Biochemist: Let's start with the two chains. The target is an OmpH family outer membrane protein from bacteria, possibly a single domain of it.
Target sequence: MRKALVGLAVLGLLLTQNSCTRLKEVWEQPAKEIEKLQKENQKLEKEVTDLRNRLAQSEAEGVVNKVLVSLYDLRHALEKYALENNGTYPTATNINDLQTRLRKYLPENFEVEAVYLERIRSQSKGYIMIASVKGREIVVSNLL
The binder is a 63-residue miniprotein.
Starting binder sequence: MSASDQIRRLIRFLFEYSRPRGPEGAAAAFSDEIFDLLEELYEELKAGRITYEEARRRLRAEL

This is the structural model for those sequences.
């Protein structure tokens, strides 16, 4: 009886040692795959962040360009007005007044959001328009 | 700093001067006389005959 118990105990120890080795190998393979996937995920997150920043910059440039076109349309209309009014510009202190006075010289679909036009002043001798858009400041004046 | 940058700074100064002073201050800041002065100051800045600080003092004196 004692020799049989020792034989079972030695067999049990051998089986547990083999199971620990196999368990370690099974554990190490998934952990390496998880680490690889984590590195790939971090790389993809950086790439997504870079693409989002590029998109945001492209969208901001688009808004700035739309405001620039609107300011050039306004400048062109102001100069046309002056040609027909003895070299004088219309009196206006806001974009709504200016658009009303310039309506026949502006494109039918002309539009600019007042939030971008911080300051407008037009009077007989000249005009000044200041737009603030996406952290950029644009000054349009007959003096420039 | 270019003369065109300097005149843009003067224009901003005019708007900042006028903002707290209401309609009468705005009328003074954007009078025909001030537009004529701005044109003169710009020509002198382009020619290098005056500095920005001299141009600003002359502009402020007319306000």
């Amino acid at each position: 009886m004692r020799k049989a118990l020792v034989g079972l105990a030695v067999l049990g120890l051998l089986l547990t040692q083999n199971s620990c080795t196999r368990l370690k190998e099974v554990w190490e393979q998934p952990a390496k795959e998880i680490e690889k996937l984590q590195k790939e995920n971090q790389k993809l997150e950086k790439e997504v962040t870079d693409l989002r920043n590029r998109l945001a910059q492209s969208e901001a440039e688009g808004v700035v360009n739309k405001v620039l076109v609107s300011l050039y349309d306004l400048r062109h209309a102001l100069e046309k007005y002056a040609l027909e009014n003895n070299g004088t510009y219309p009196t206006a202190t806001n974009i709504n007044d200016l658009q009303t006075r310039l309506r026949k010289y502006l494109p039918e679909n002309f539009e600019v959001e007042a939030v971008y036009l911080e300051r407008i002043r037009s009077q007989s001798k000249g005009y000044i328009m200041i737009a603030s858009v996406k952290g950029r400041e644009i000054v349009v004046s007959n003096l420039l | 700093m270019s003369a065109s940058d300097q005149i843009r700074r003067l224009i901003r100064f005019l708007f900042e001067y006028s903002r707290p002073r209401g309609p009468e201050g705005a009328a003074a800041a954007f009078s025909d006389e001030i537009f004529d002065l701005l044109e003169e100051l710009y020509e002198e800045l382009k020619a290098g005959r005056i500095t920005y600080e001299e141009a600003r003092r002359r502009l402020r004196a007319e306000l």
How does it sit?

Structural biologist: Two binder helices, joined by a loop, lie against the target's strands and its closing loop. From helix 1, F15 covers R119, R121, I128 and I130, I11 rests on I128, R8 touches V139 and L144, and R12 forms a salt bridge with E137. F30, in the binder's loop, sits on R121 and I128. From helix 2, F35 spreads over Q123 to I128, D32 and D36 meet K125, and L38 meets L143. One awkward spot is the binder's R19, close to the target's R119 with the same charge. All of this, and every change in binding we discuss, is computed, not measured.

Biochemist: The first step is S4D, near the start of helix 1. S4 has no steady contact with the target. Would this replacement hurt the binder's grip?

Structural biologist: No, it is predicted to improve it, so D4 joins the running best. D4 now rests against the target's L144, while R8 gives up its own contact there. That swap doesn't explain much. An acid near the start of a helix often steadies the helix, which may contribute.

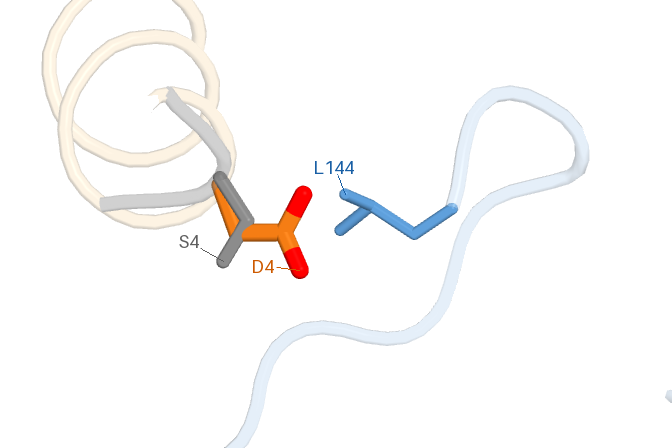
S4D on the binder, with the old side chain in gray, the new one in orange and the target's L144 in blue. Here and below, any dashes link polar atoms that lie close in one sampled model; the discussion ignores those that don't recur across predictions.

Biochemist: Next come R8S/F30G/Y42N together. R8 touches V139, F30 covers R121 and I128, and Y42, on helix 2, touches L144. I'm tempted to drop this trio from the panel. Would that mean missing a better binder?

Structural biologist: No, drop it; predicted binding falls a long way, and the running best stays put. S8 and N42 only graze L144 and L143, and G30 keeps just a backbone hydrogen bond to R121. The whole pose shifts: I11 slides from I128 to V139, and R12 loses its salt bridge with E137. The likely cause is lost side-chain cover, but the three can't be separated.

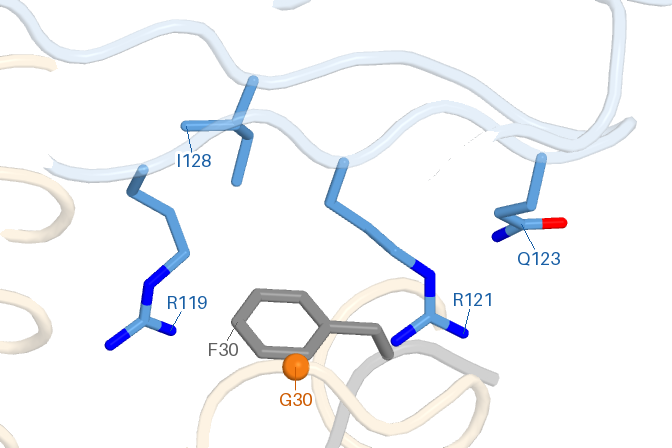
F30G in the binder's loop, with the target's R119, R121, Q123 and I128.

Biochemist: Then I11L/S31T/F35I. I11 rests on I128, S31 in the loop just grazes Q123, and F35 covers Q123, K125, G126, Y127 and I128. What's your verdict: a help, a hindrance, or neither?

Structural biologist: A hindrance, and a large one by prediction, so the running best is unchanged. The model finds no reliable way to place this variant, so there are no new contacts to read. Isoleucine lacks the flat ring that F35 lays over the strand, which may matter, but the other two replacements could share the blame.

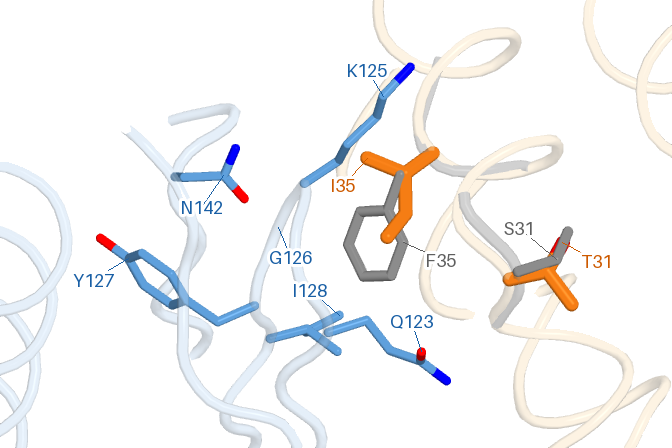
F35I and S31T, with the target's Q123, K125, G126, Y127, I128 and N142.

Biochemist: The following step is E16D/A28R, one on helix 1 and one in the loop. Neither old residue has a steady target contact. Would the pair weaken the binder's hold?

Structural biologist: No, the prediction is better binding, and both replacements are carried forward. Yet neither D16 nor R28 gains a steady contact of its own. The contacts don't account for the gain, and nothing here tells us which replacement brings it.

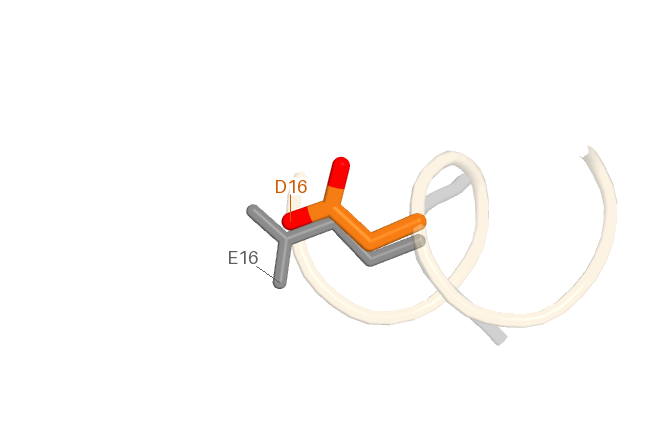
E16D on helix 1, where no target residue is close enough to be drawn.

Biochemist: Now R8Y/D32H. R8 lies on V139. D32, at the start of helix 2, hydrogen-bonds to Q123 and S124 and rests on K125. If I leave this pair out, do I lose a better binder?

Structural biologist: No, leave it out; binding is expected to be far weaker, and the running best stands. No dependable pose emerges. Histidine gives up the negative charge that D32 holds beside the positive K125, a plausible part of the loss, though R8Y came along with it.

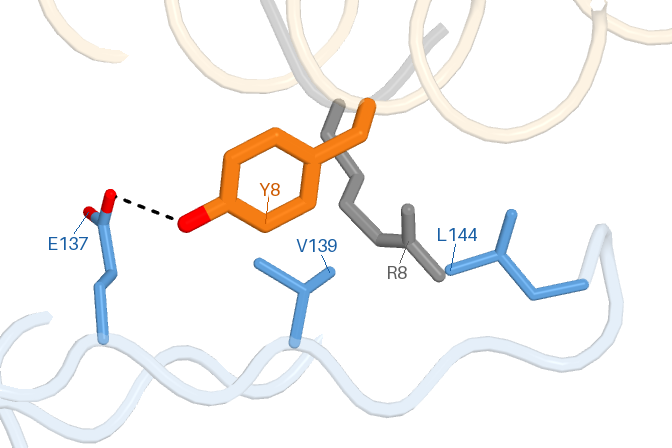
R8Y on helix 1, with the target's E137, V139 and L144.

Biochemist: Next, I11A/F30L/D36Q. I11 sits on I128 and I130. F30 covers R121 and I128, with a backbone hydrogen bond to Q123. D36 has a salt bridge with K125. Help, hindrance or neither?

Structural biologist: A hindrance again, with a steep predicted drop, so none of the three is kept. The model can't settle on a placement. Glutamine has no charge, so it can't keep the salt bridge with K125, and alanine offers I128 and I130 much less greasy surface. Either could matter; the step doesn't say which.

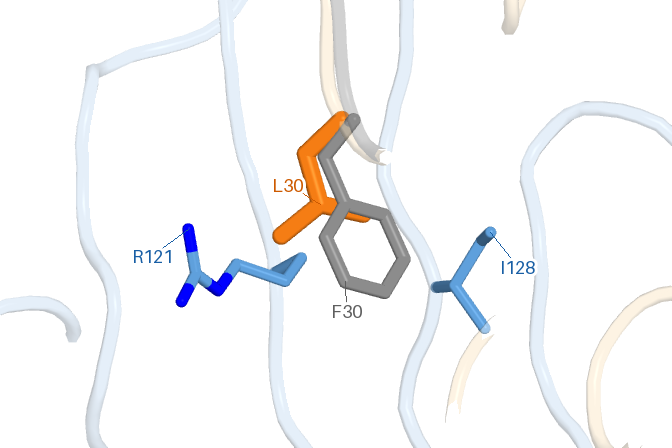
F30L laid onto the earlier design's pose, with the target's R121 and I128.

Biochemist: Here is a single replacement at the same helix 1 position: I11F. The isoleucine touches I128 and I130. Would phenylalanine hurt the grip?

Structural biologist: Yes, it is predicted to weaken binding severely, and I11 stays in the running best. Once more the pose can't be trusted. Phenylalanine is just as greasy but larger, so the likely trouble is room rather than polarity. This time the loss belongs to one residue.

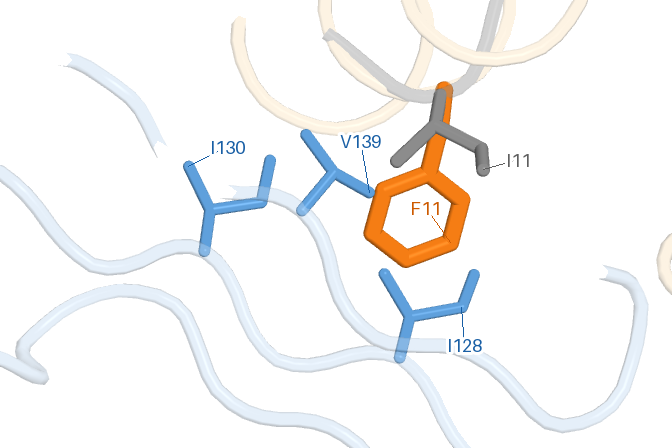
I11F laid onto the earlier design's pose, with the target's I128, I130 and V139.

Biochemist: Now I7L/L38V, two modest swaps. I7 on helix 1 touches L144, and L38 on helix 2 touches L143. Should I keep this pair for fear of missing something better?

Structural biologist: No, let it go; the prediction is much poorer binding, and the running best holds. L7 touches both L143 and L144, while V38 merely brushes L143. The shorter valine probably reaches less well, but that small change hardly explains so large a drop, and the two replacements aren't separated.

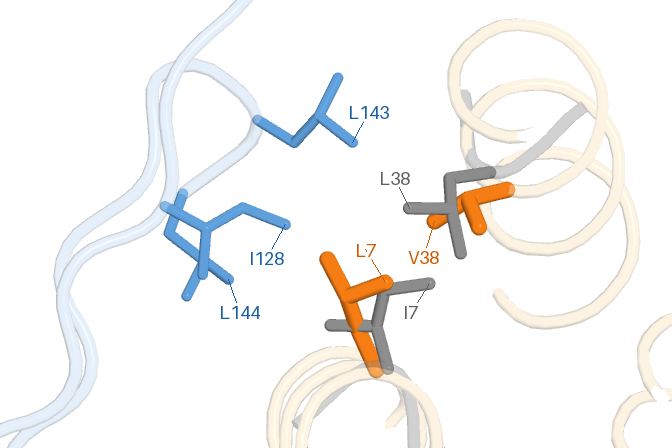
I7L and L38V, with the target's I128, L143 and L144.

Biochemist: F35W, then, on its own. F35 lies across Q123, K125, G126, Y127 and I128. Your verdict for binding the target?

Structural biologist: Neither, really. Predicted binding is about the same, so the running best keeps F35. W35 covers the same five residues and adds L143. Both side chains are broad and aromatic, which probably explains why one can stand in for the other.

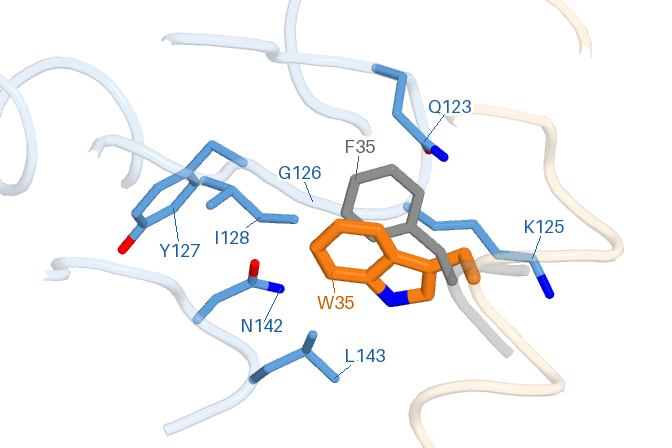
F35W on helix 2, with the target's Q123, K125, G126, Y127, I128, N142 and L143.

Biochemist: Another single one, D32W. The aspartate hydrogen-bonds to Q123 and S124 and rests on K125. Does tryptophan there cost the binder its hold?

Structural biologist: Yes, much of it, according to the prediction, so D32 remains. W32 still lies on S124 and K125, but the hydrogen bonds are gone. Elsewhere, I7 loses L144 and D36 no longer rests on K125. Tryptophan brings size but no negative charge for K125, the likeliest reason for the loss.

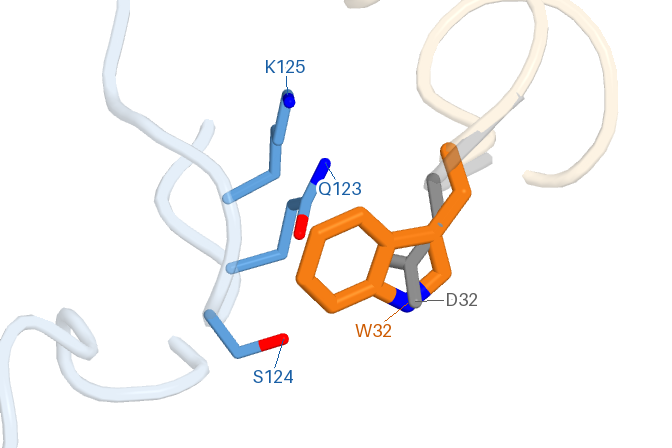
D32W on helix 2, with the target's Q123, S124 and K125.

Biochemist: Next is E24G, in the loop between the helices. E24 has no steady target contact. If I strike it from the panel, is a better binder lost?

Structural biologist: No, strike it; binding is predicted to decline, though not drastically, and E24 stays. G24 touches nothing either. The one change is that D32 now hydrogen-bonds to the backbone of S124 instead of its side chain. That explains little. Glycine makes a loop more flexible, which may be the cost.

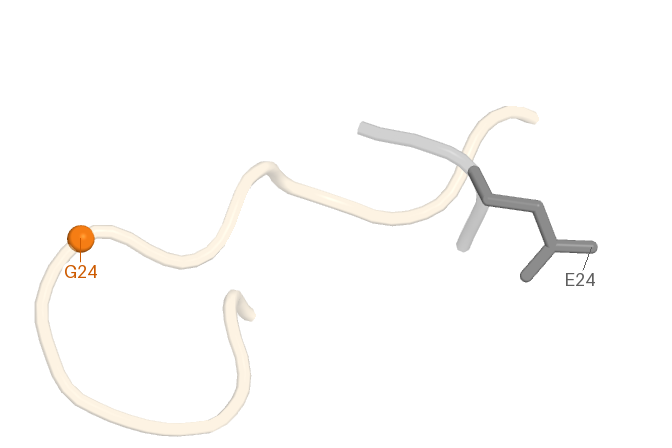
E24G, with the old binder laid onto the new pose and no target residue close enough to be drawn.

Biochemist: Back to helix 2 with F35E alone. You've described F35's cover over Q123 through I128. Help, hindrance or neither?

Structural biologist: A hindrance, with a large predicted loss, so the running best still has F35. The model gives no reliable pose. Glutamate might be drawn to K125, but it is charged and has no ring to lay over I128, which probably outweighs that attraction.

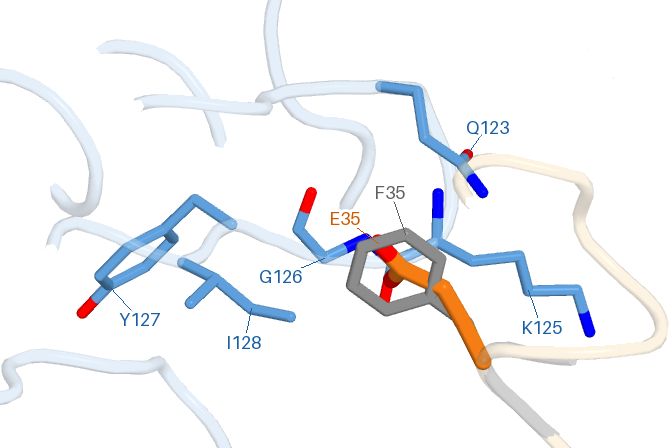
F35E laid onto the earlier design's pose, with the target's Q123, K125, G126, Y127 and I128.

Biochemist: This step combines A29P/F35W/Y42S. A29 in the loop has no steady contact, F35 has its usual five, and Y42 touches L144. Would the trio harm binding?

Structural biologist: No, it is predicted to bind better, and all three enter the running best. P29 touches T93. W35 covers the old five plus R121 and hydrogen-bonds to Q123, while S42 just grazes L143. The backbones of A27 and R28 now hydrogen-bond to T93 and R121, and K46's side chain to the backbone of L143. In exchange, D32 loses its hydrogen bonds to Q123 and S124, and E39 leaves L143. Since F35W alone changed little, the gain probably needs at least one of its partners.

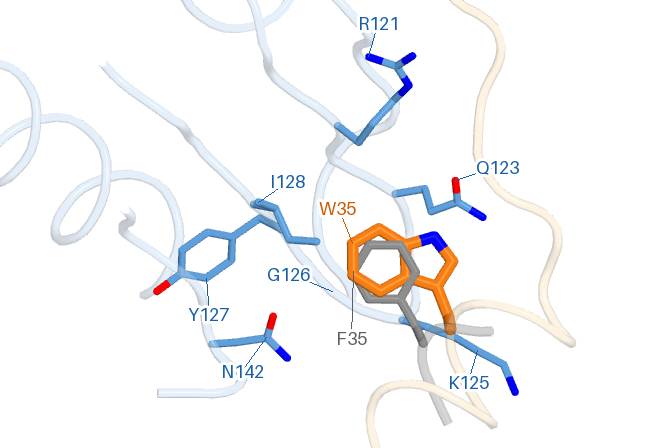
F35W as part of the trio, with the target's R121, Q123, K125, G126, Y127, I128 and N142.

Biochemist: Next, R8P/L38E. R8 touches V139 and L144, and L38 touches L143. Is there a better binder to be missed by dropping them?

Structural biologist: No, drop them; the prediction is a heavy loss, and the running best is untouched. There is no trustworthy pose. Proline tends to break a helix, and glutamate sets a charge against greasy L143. Both are plausible causes, and they arrived together.

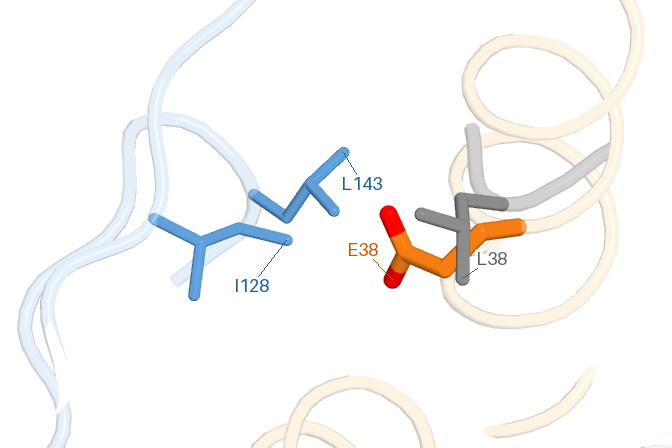
L38E laid onto the earlier design's pose, with the target's I128 and L143.

Biochemist: And I11Y/S31V/W35T? I11 now rests on I128, I130 and V139. S31 grazes Q123, and W35 has the broad cover and hydrogen bond you just described. What do you make of it?

Structural biologist: It's a hindrance, far weaker by prediction, and nothing is kept. The variant has no dependable placement. Threonine is small and has no ring, so most of W35's cover would probably go, but I11Y and S31V may contribute.

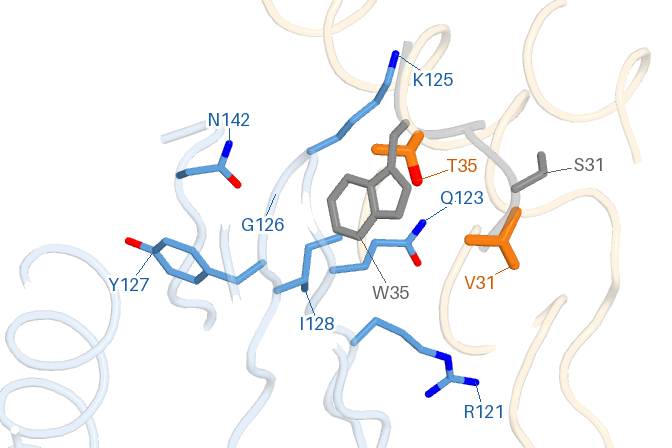
W35T and S31V laid onto the earlier design's pose, with the target's R121, Q123, K125, G126, Y127, I128 and N142.

Biochemist: Now R12Q/R28M. R12 has the salt bridge with E137, and R28 offers R121 a backbone hydrogen bond. Does the pair loosen the grip?

Structural biologist: No, binding is expected to hold steady, so the running best keeps both arginines. Q12 hydrogen-bonds to E137 and also touches V139. M28 keeps the backbone bond to R121, which doesn't rely on an arginine side chain. Q12's polar link probably makes up for the lost charge pairing.

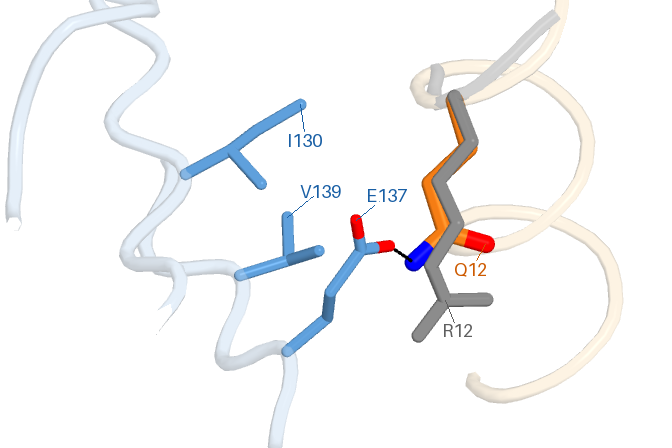
R12Q on helix 1, with the target's I130, E137 and V139.

Biochemist: Then A27L, in the loop. A27's backbone hydrogen-bonds to T93. Would I regret leaving the leucine out?

Structural biologist: No, leave it out; predicted binding gets worse, and A27 stays. L27 only skims T93, I120 and R121, and the backbone bond is gone. P29 loses T93, F15 loses I120, and I11 loses I130. The extra bulk probably disturbs a close fit.

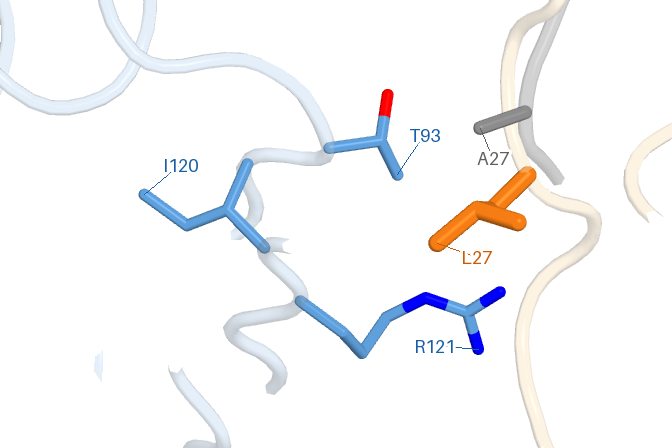
A27L in the binder's loop, with the target's T93, I120 and R121.

Biochemist: So where does that leave the running best?

Structural biologist: With the design from the A29P/F35W/Y42S step, the best overall. It carries S4D, E16D, A28R, A29P, F35W and Y42S, and its predicted binding is far better than the starting design's.
Final binder sequence: MSADDQIRRLIRFLFDYSRPRGPEGAARPFSDEIWDLLEELSEELKAGRITYEEARRRLRAEL

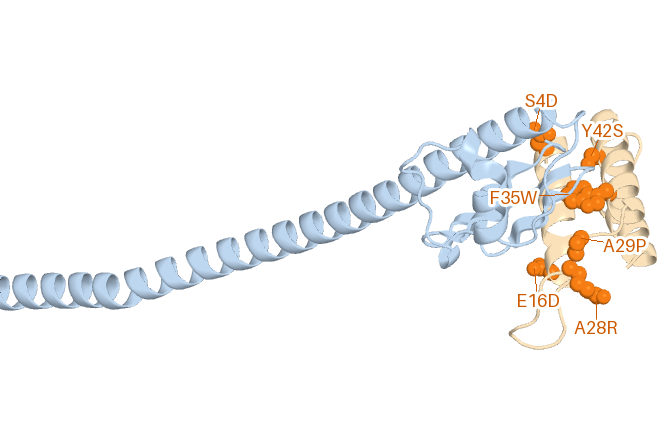
The whole final complex, with the target in pale blue, the binder in pale orange and the side chains that differ from the start as orange spheres.

Biochemist: What does this target want from a binder, then?

Structural biologist: The predictions favor a greasy center with charges placed around it. Position 35 wants a broad aromatic: F and W serve about equally alone, E fails alone, and I and T fail in company. Position 11 wants isoleucine. F fails there alone, and A, L and Y fail in combinations. F15 covers much of the same strand surface but was never varied.

Beside K125, keep the acids. D32W is costly alone, while D32H and D36Q sit in failing groups. Facing E137, R12 can apparently become glutamine, a polar partner that still hydrogen-bonds.

Biochemist: And the edges and the loop?

Structural biologist: At the edges, keep I7, R8 and L38 near L143, L144 and V139; every group that changed them did far worse, though none isolates a culprit. D4 helps alone. In the loop, keep F30, whose replacements failed only in groups, and keep A27 small. P29 looks promising but unproven by itself, and E24G shows that a residue touching nothing can still matter. Position 42 stays open: N was in a losing trio, S in a winning one. Above all, avoid bulk at 11 and 27, and avoid losing the ring at 35 or the acid at 32. Whether any of these designs truly binds remains unknown.